# Designing a minibinder against a probable molybdenum cofactor guanylyltransferase

The target is a probable molybdenum cofactor guanylyltransferase from Bacteroidota.

Target sequence: MNSLVTGLILAGGRSRRMGTDKGLVSYHGRKLIEWAIDILSPLSNELLISTSNKVYEQFGFRTVADKFTFAGPGGGIHAALEVTANNTMVVLSVDTPNMTTAFLSHLISLNVNADAVVPRHAGGFIEPLCAVYNTSAIDSIGMSLSSGIFKMSEILDRISVKYYELSASESTSNLFYNINSRYDLEQ

Starting binder: DRRDQVQELHKQAAAVNETLRELLDEAKRRAKETGDEEEARRAREAYFASQAVIIALFRWLFRNQ

Predicted complex (target, then binder):
């Protein structure tokens, strides 16, 4: 077996802008969750779906519910880290359907002596939902969440992070295109 | 019809995987109590094998929609 990596899909919550679970919205003829599964499956010998919605059970992978009410994506990451069968977990949000297996494979290759590997744009903007996390981070993330620290940047400040500095071409590419929020924030 | 057959296999594989996960969780508890990790290691191998089946069936369905 050439991969000892768990893939975690952040299915998102109910989208107020879309009126449904975001992972079930169609993009180029497939649900967003289906794209995420296809991107992660070559990298992983275990797939988990971060959600409290039982509808995602239809895709055949274990769903993992967040233990912390209103914790955001850090809660889903932490809950999954506690139940993974591997020490390394690659995370992908359904929000970034143009992400590639090759890019995430590269992040995994950088995973040495750190709690996480997180992409960073030239302006300091980070991509914590397209990243690698290790079980070594469980206790520190859990402590942050128990203390009411839910902002991903603040959670990451309290663990050992290797930031992958995105090249200019990676940063301006479609890799991190967000279906809803990124376009709206720039308008 | 073939798609229906593969969908049924996918459902069955998911059910097998769920059972193997429960067995893995039980084996991990016993390993903590006994210090013997052999059962947990074997259960983990079976669990990963069942995950590979689910992934393969999903990818077939995804490509043959």

Every structure and binding effect described here is predicted by computation, not measured.

## The surface around target N45 and F61

Round 1 makes H10L, F48N, I55R and F62M in the binder. H10 hydrogen-bonds to target F59's backbone, F48 touches target N45, A85 and N86, I55 lies against target S41, L47 and F61, and F62 covers target R30, E34, W35 and D38. The set is predicted to weaken binding greatly. Although N48 and R55 form new hydrogen bonds, all four positions give up earlier contacts. A charge beside nonpolar L47 and F61 is one likely cost.

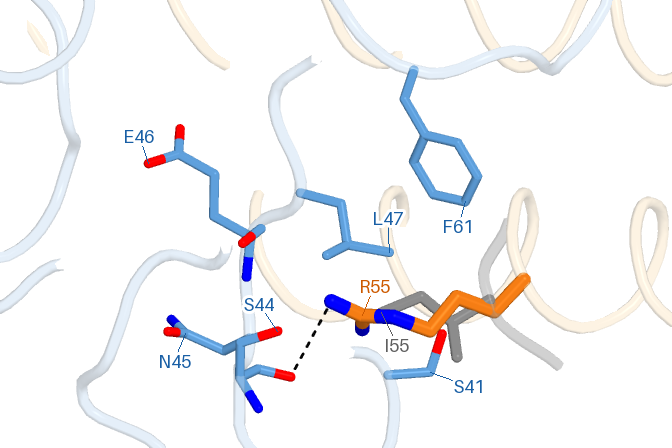
I55R near target S41, N45, L47 and F61, with the old side chain gray, the new one orange and target residues blue. Dashes in these pictures mark polar contacts in a single prediction; only those that persist from model to model count as bonds in the text.

Round 2 pairs L24F, at a position without steady contact, with F48L, replacing the ring against target N45, A85 and N86. The pair is predicted to strengthen binding, and this design becomes the incumbent. F24 reaches target A85, while L48 keeps N45 and A85. Binder D25 gains a salt bridge to target R62, and binder R44 a hydrogen bond to target N86. Better coverage of A85 may help, though neither substitution is tested alone.

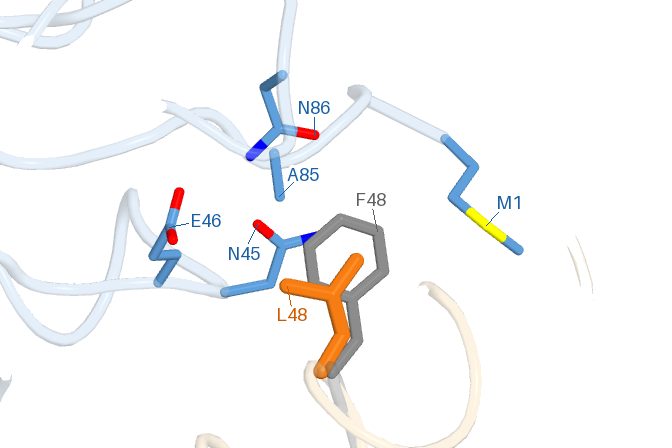
F48L beside target N45, A85 and N86.

Round 3 combines H10L and I55E, replacing the partner of target F59 and the isoleucine against target S41, N45, L47 and F61. Predicted binding weakens. L10 cannot make histidine's hydrogen bond, and E55 retains only target F61. Glutamate probably prefers water to this partly nonpolar site.

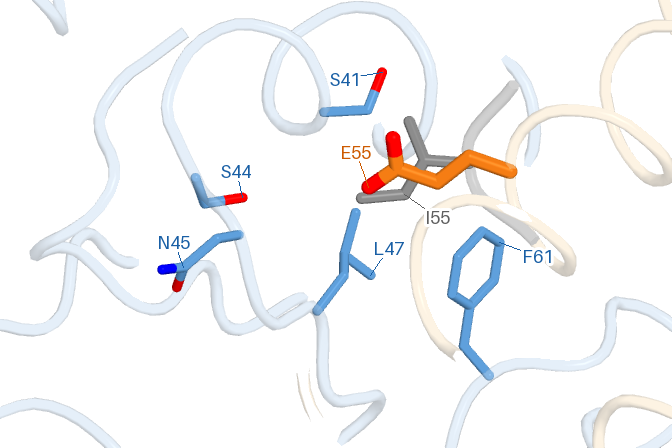
I55E near target S41, N45, L47 and F61.

Round 4 tries I55Y, R59E, F62Y and R63I. Besides I55's site, these involve R59 against target S41, F62 over target R30 through D38, and R63, which grazes target R30 and D38. The combination is predicted to weaken binding. Y55 keeps most of its neighbors, but Y62 loses target R30, W35 and D38. E59 sits near target D38, where like charges probably repel.

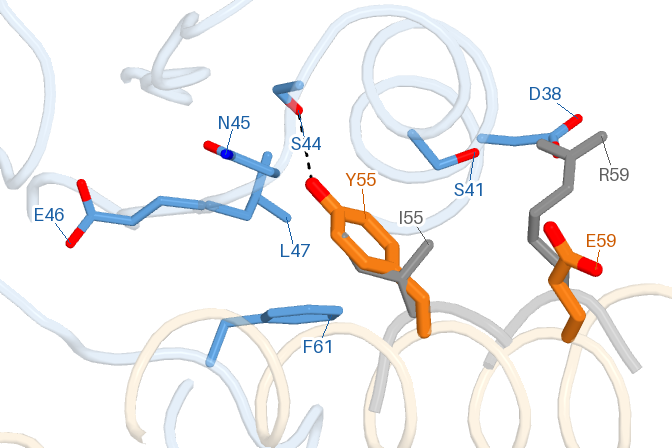
I55Y and R59E with target D38, S41, L47 and F61.

## Target R62 and the R30–D38 stretch

Round 5 introduces N17P and D25E. N17 brushes target G60, and D25 forms the salt bridge with target R62. Weaker binding is predicted. Neither replacement holds a steady contact, so preserving the charge does not preserve the bridge. Proline, lacking a backbone NH, may also disturb the first helix.

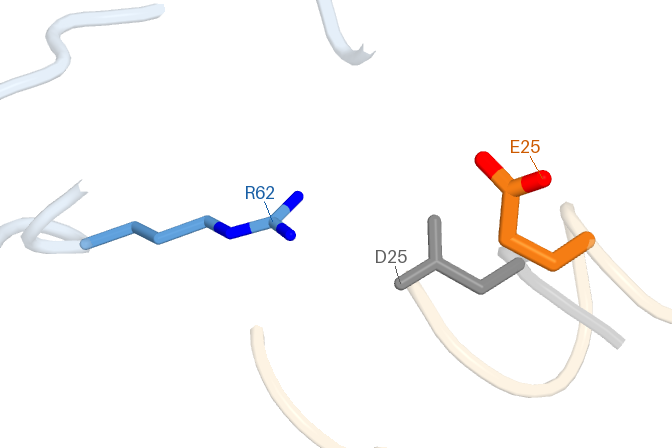
D25E beside target R62.

In round 6, R21A removes a positive charge lying against target R62, and F62W enlarges the ring over target R30, E34, W35 and D38. Predicted binding is essentially unchanged, and the incumbent stays. A21 still touches target R62, while W62 keeps phenylalanine's contacts and adds a hydrogen bond to target D38. The site seems to have room for a larger ring.

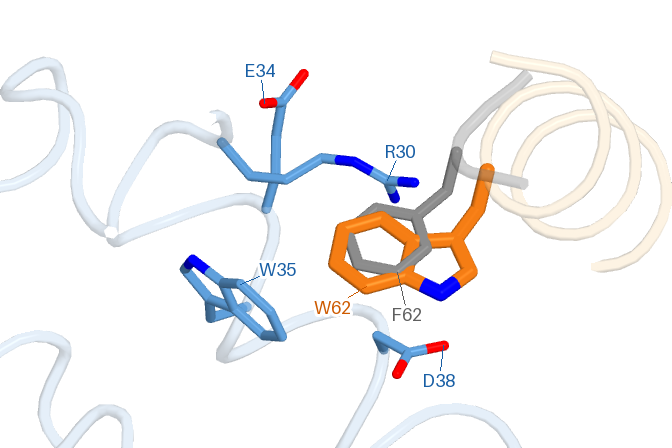
F62W with target R30, E34, W35 and D38.

## The middle of the second helix

Round 7 makes Q51W and F58N. Q51 rests on target E46 and hydrogen-bonds to target L47's backbone, while F58 covers target E34, I37 and D38. Together they are predicted to weaken binding sharply. No reliable pose emerges, so contacts cannot explain the result. Crowding at 51 and lost nonpolar surface at 58 are both plausible.

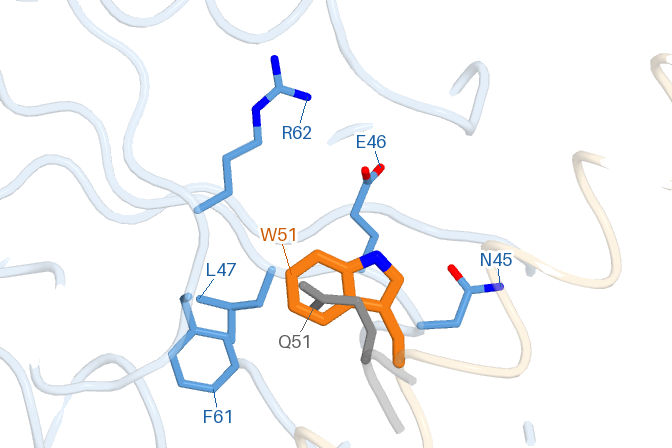
Q51W near target E46, L47 and F61.

Round 8 brings A14S, L48G, I54R and I55A. A14 touches target G60, I54 touches target G60 and F61, L48 meets target N45 and A85, and I55 spans target S41, N45, L47 and F61. The predicted loss of binding is large. S14 and R54 hydrogen-bond to target G60's backbone, but G48 and A55 hardly reach the target, and binder H10 loses target F59. The new polar bonds apparently cannot replace the missing packing.

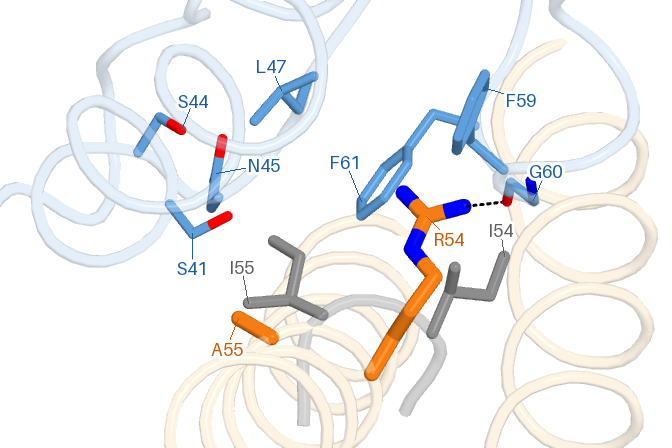
I54R and I55A near target L47, G60 and F61.

Round 9 couples R42A, at a position with no steady contact, to Q51R, again replacing the partner of target E46 and L47. This is predicted to weaken binding severely. Once more the model finds no dependable pose. Position 51 is the likelier cause, and it may not accommodate larger side chains, even one whose charge complements target E46.

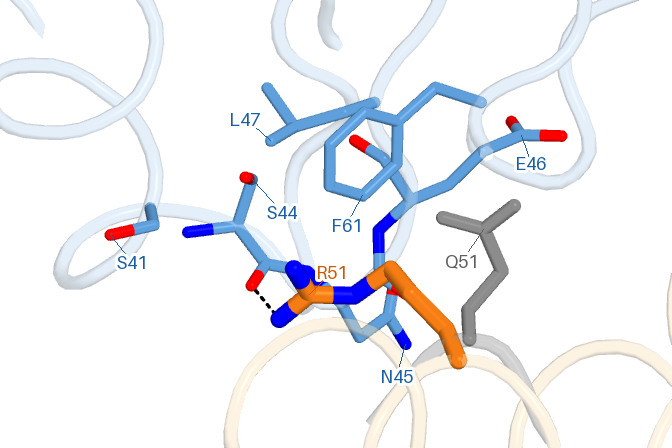
Q51R near target N45, E46, L47 and F61.

## The rim and the surface around target D38

Round 10 tests T19R, K28R, I54V and Q65G. T19 has no steady partner, K28 grazes target V83, I54 sits on target G60 and F61, and Q65 hydrogen-bonds to target R30. The set is predicted to strengthen binding, and all four substitutions enter the incumbent. R28 hydrogen-bonds to the backbone of target V83 and T84, despite lying near positive target R62. V54 keeps isoleucine's partners, and binder Q51 gains target F61. R19 makes no steady contact, and G65 only brushes target R30. R28's bonds may explain the gain, but their effect is not isolated.

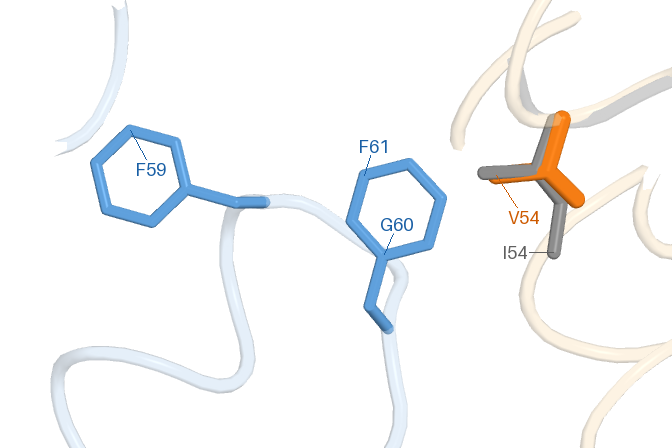
I54V beside target F59, G60 and F61.

Round 11 applies R21Q, R59Y, F62Y and R63I. R21 touches target R62, while R59 now bridges to target D38 and lies along S41 and P42. F62 covers its usual patch, and R63 skims target R30. The prediction is weaker binding. Y59 trades the salt bridge for a hydrogen bond, and Y62 retains only target E34. As in round 4, tyrosine seems to seat poorly here, perhaps because of its hydroxyl.

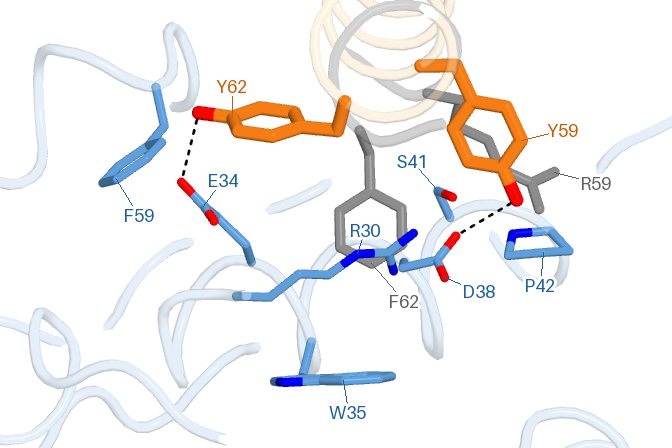
F62Y and R59Y with target R30, E34, W35, D38 and S41.

Round 12 makes H10V and R59K, replacing the hydrogen-bond partner of target F59 and the salt-bridge partner of target D38. These are predicted to weaken binding. V10 is nearly out of contact, and K59 loses the bridge despite its charge. Arginine's reach and broad, hydrogen-bonding tip may matter as much as being positive.

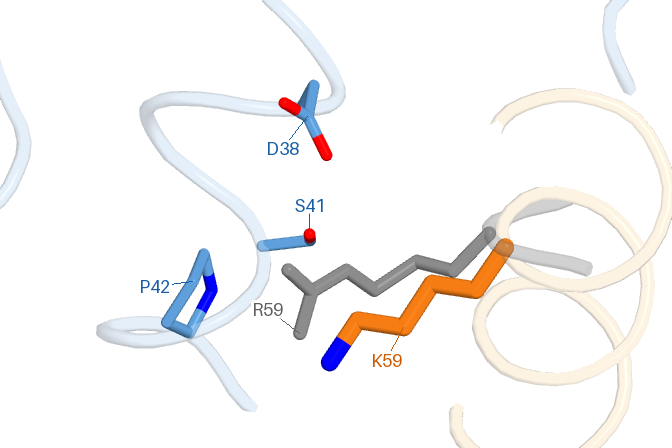
R59K near target D38, S41 and P42.

## Along both helices

Round 13 combines L48F, F58P, R63W and G65E. L48 meets target N45 and A85, F58 covers target E34, I37 and F61, and R63 and G65 lightly touch target R30. Predicted binding falls steeply. F48 keeps leucine's partners and W63 gains contacts, but P58 and E65 have no steady ones. Proline is the main suspect, since it removes a ring and probably distorts the helix.

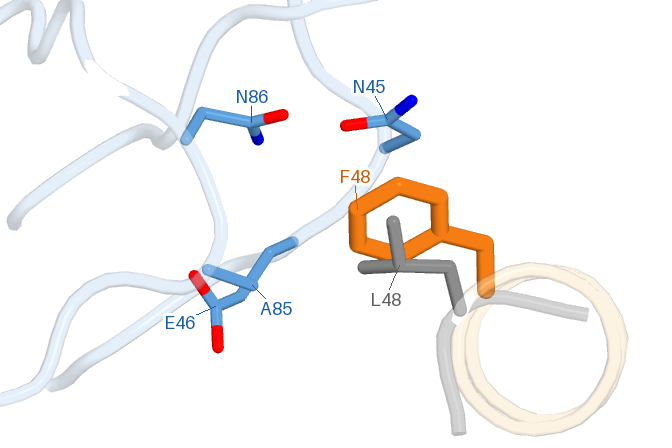
L48F beside target N45, A85 and N86.

Round 14 tries D25Y, replacing the salt-bridge partner of target R62, and I55M, against target S41, N45, L47 and F61. The predicted effect on binding is neutral, leaving the incumbent in place. Y25 packs against target R62 and hydrogen-bonds to it, perhaps compensating for the bridge. M55 keeps all of isoleucine's partners and adds target E46, suggesting that a flexible nonpolar chain also fits.

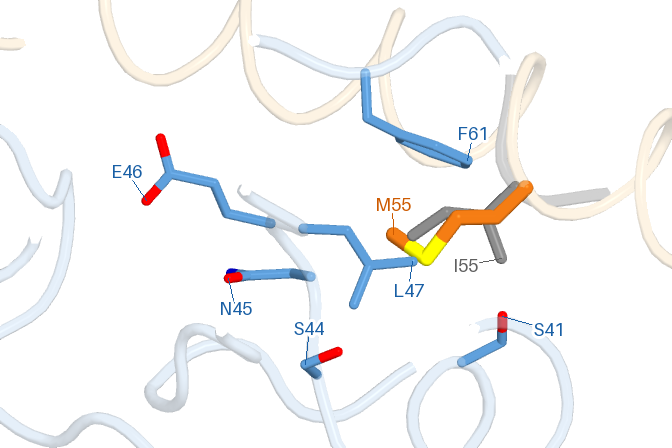
I55M with target S41, N45, E46, L47 and F61.

Round 15 makes R28K, L48N, F62M and R63E. R28 binds the backbone of target V83 and T84, L48 touches target N45 and A85, F62 spans target R30 through D38, and R63 grazes target R30. The group is predicted to weaken binding. K28 and E63 lack steady contacts, N48 loses target A85, and M62 holds only target E34. The cost is probably shared among these losses.

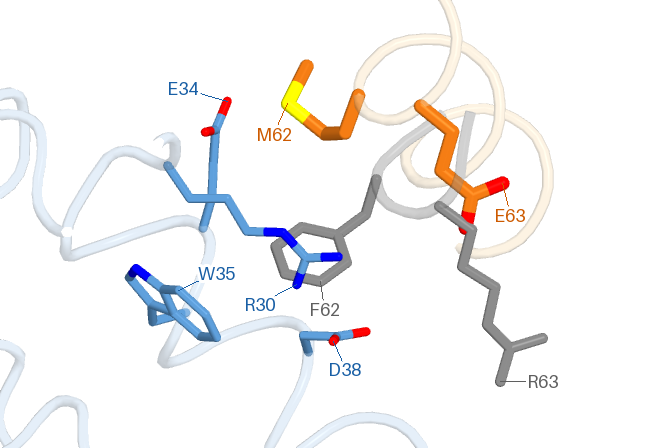
F62M and R63E near target R30, E34, W35 and D38.

Round 16 pairs Y47F with F58H. Y47 hydrogen-bonds to target E46 and touches A85, while F58 rests on target E34, I37 and F61. Binding is predicted to weaken. Without the hydroxyl, F47 keeps its packing but loses the hydrogen bond, and the smaller, more polar H58 loses target F61. Either could account for the decline.

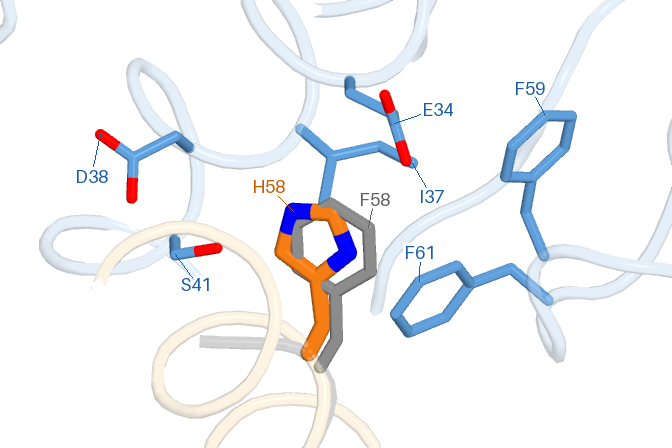
F58H near target E34, I37 and F61.

## The whole interface

The best design comes from round 10 and carries T19R, L24F, K28R, F48L, I54V and Q65G. It is predicted to bind more strongly than the start, with a confidently modelled interface.

Best design: DRRDQVQELHKQAAAVNERLRELFDEARRRAKETGDEEEARRAREAYLASQAVVIALFRWLFRNG

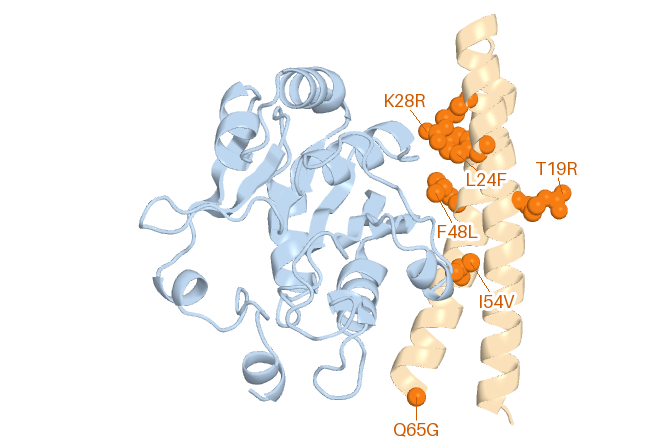
The final complex, with the target pale blue, the binder pale orange and side chains that differ from the start as orange spheres.

Because substitutions came in groups, preferences at single positions are inferences. The predictions favor a nonpolar face on the binder's second helix: isoleucine or methionine at 55 against target L47 and F61, a small aliphatic residue at 54, and phenylalanine at 58 over target I37. They favor phenylalanine or tryptophan at 62 over target R30 through D38, and F24 with L48 around target A85.

Among the binder's polar residues, they favor H10 for target F59's backbone, Y47 and Q51 at target E46, R59 for target D38, and R28 for the backbone of target V83 and T84. Aspartate or tyrosine at 25 can engage target R62.

They disfavor charged or tiny side chains at 55, bulkier ones at 51, tyrosine or methionine at 62, lysine in place of R28 or R59, and proline within either helix.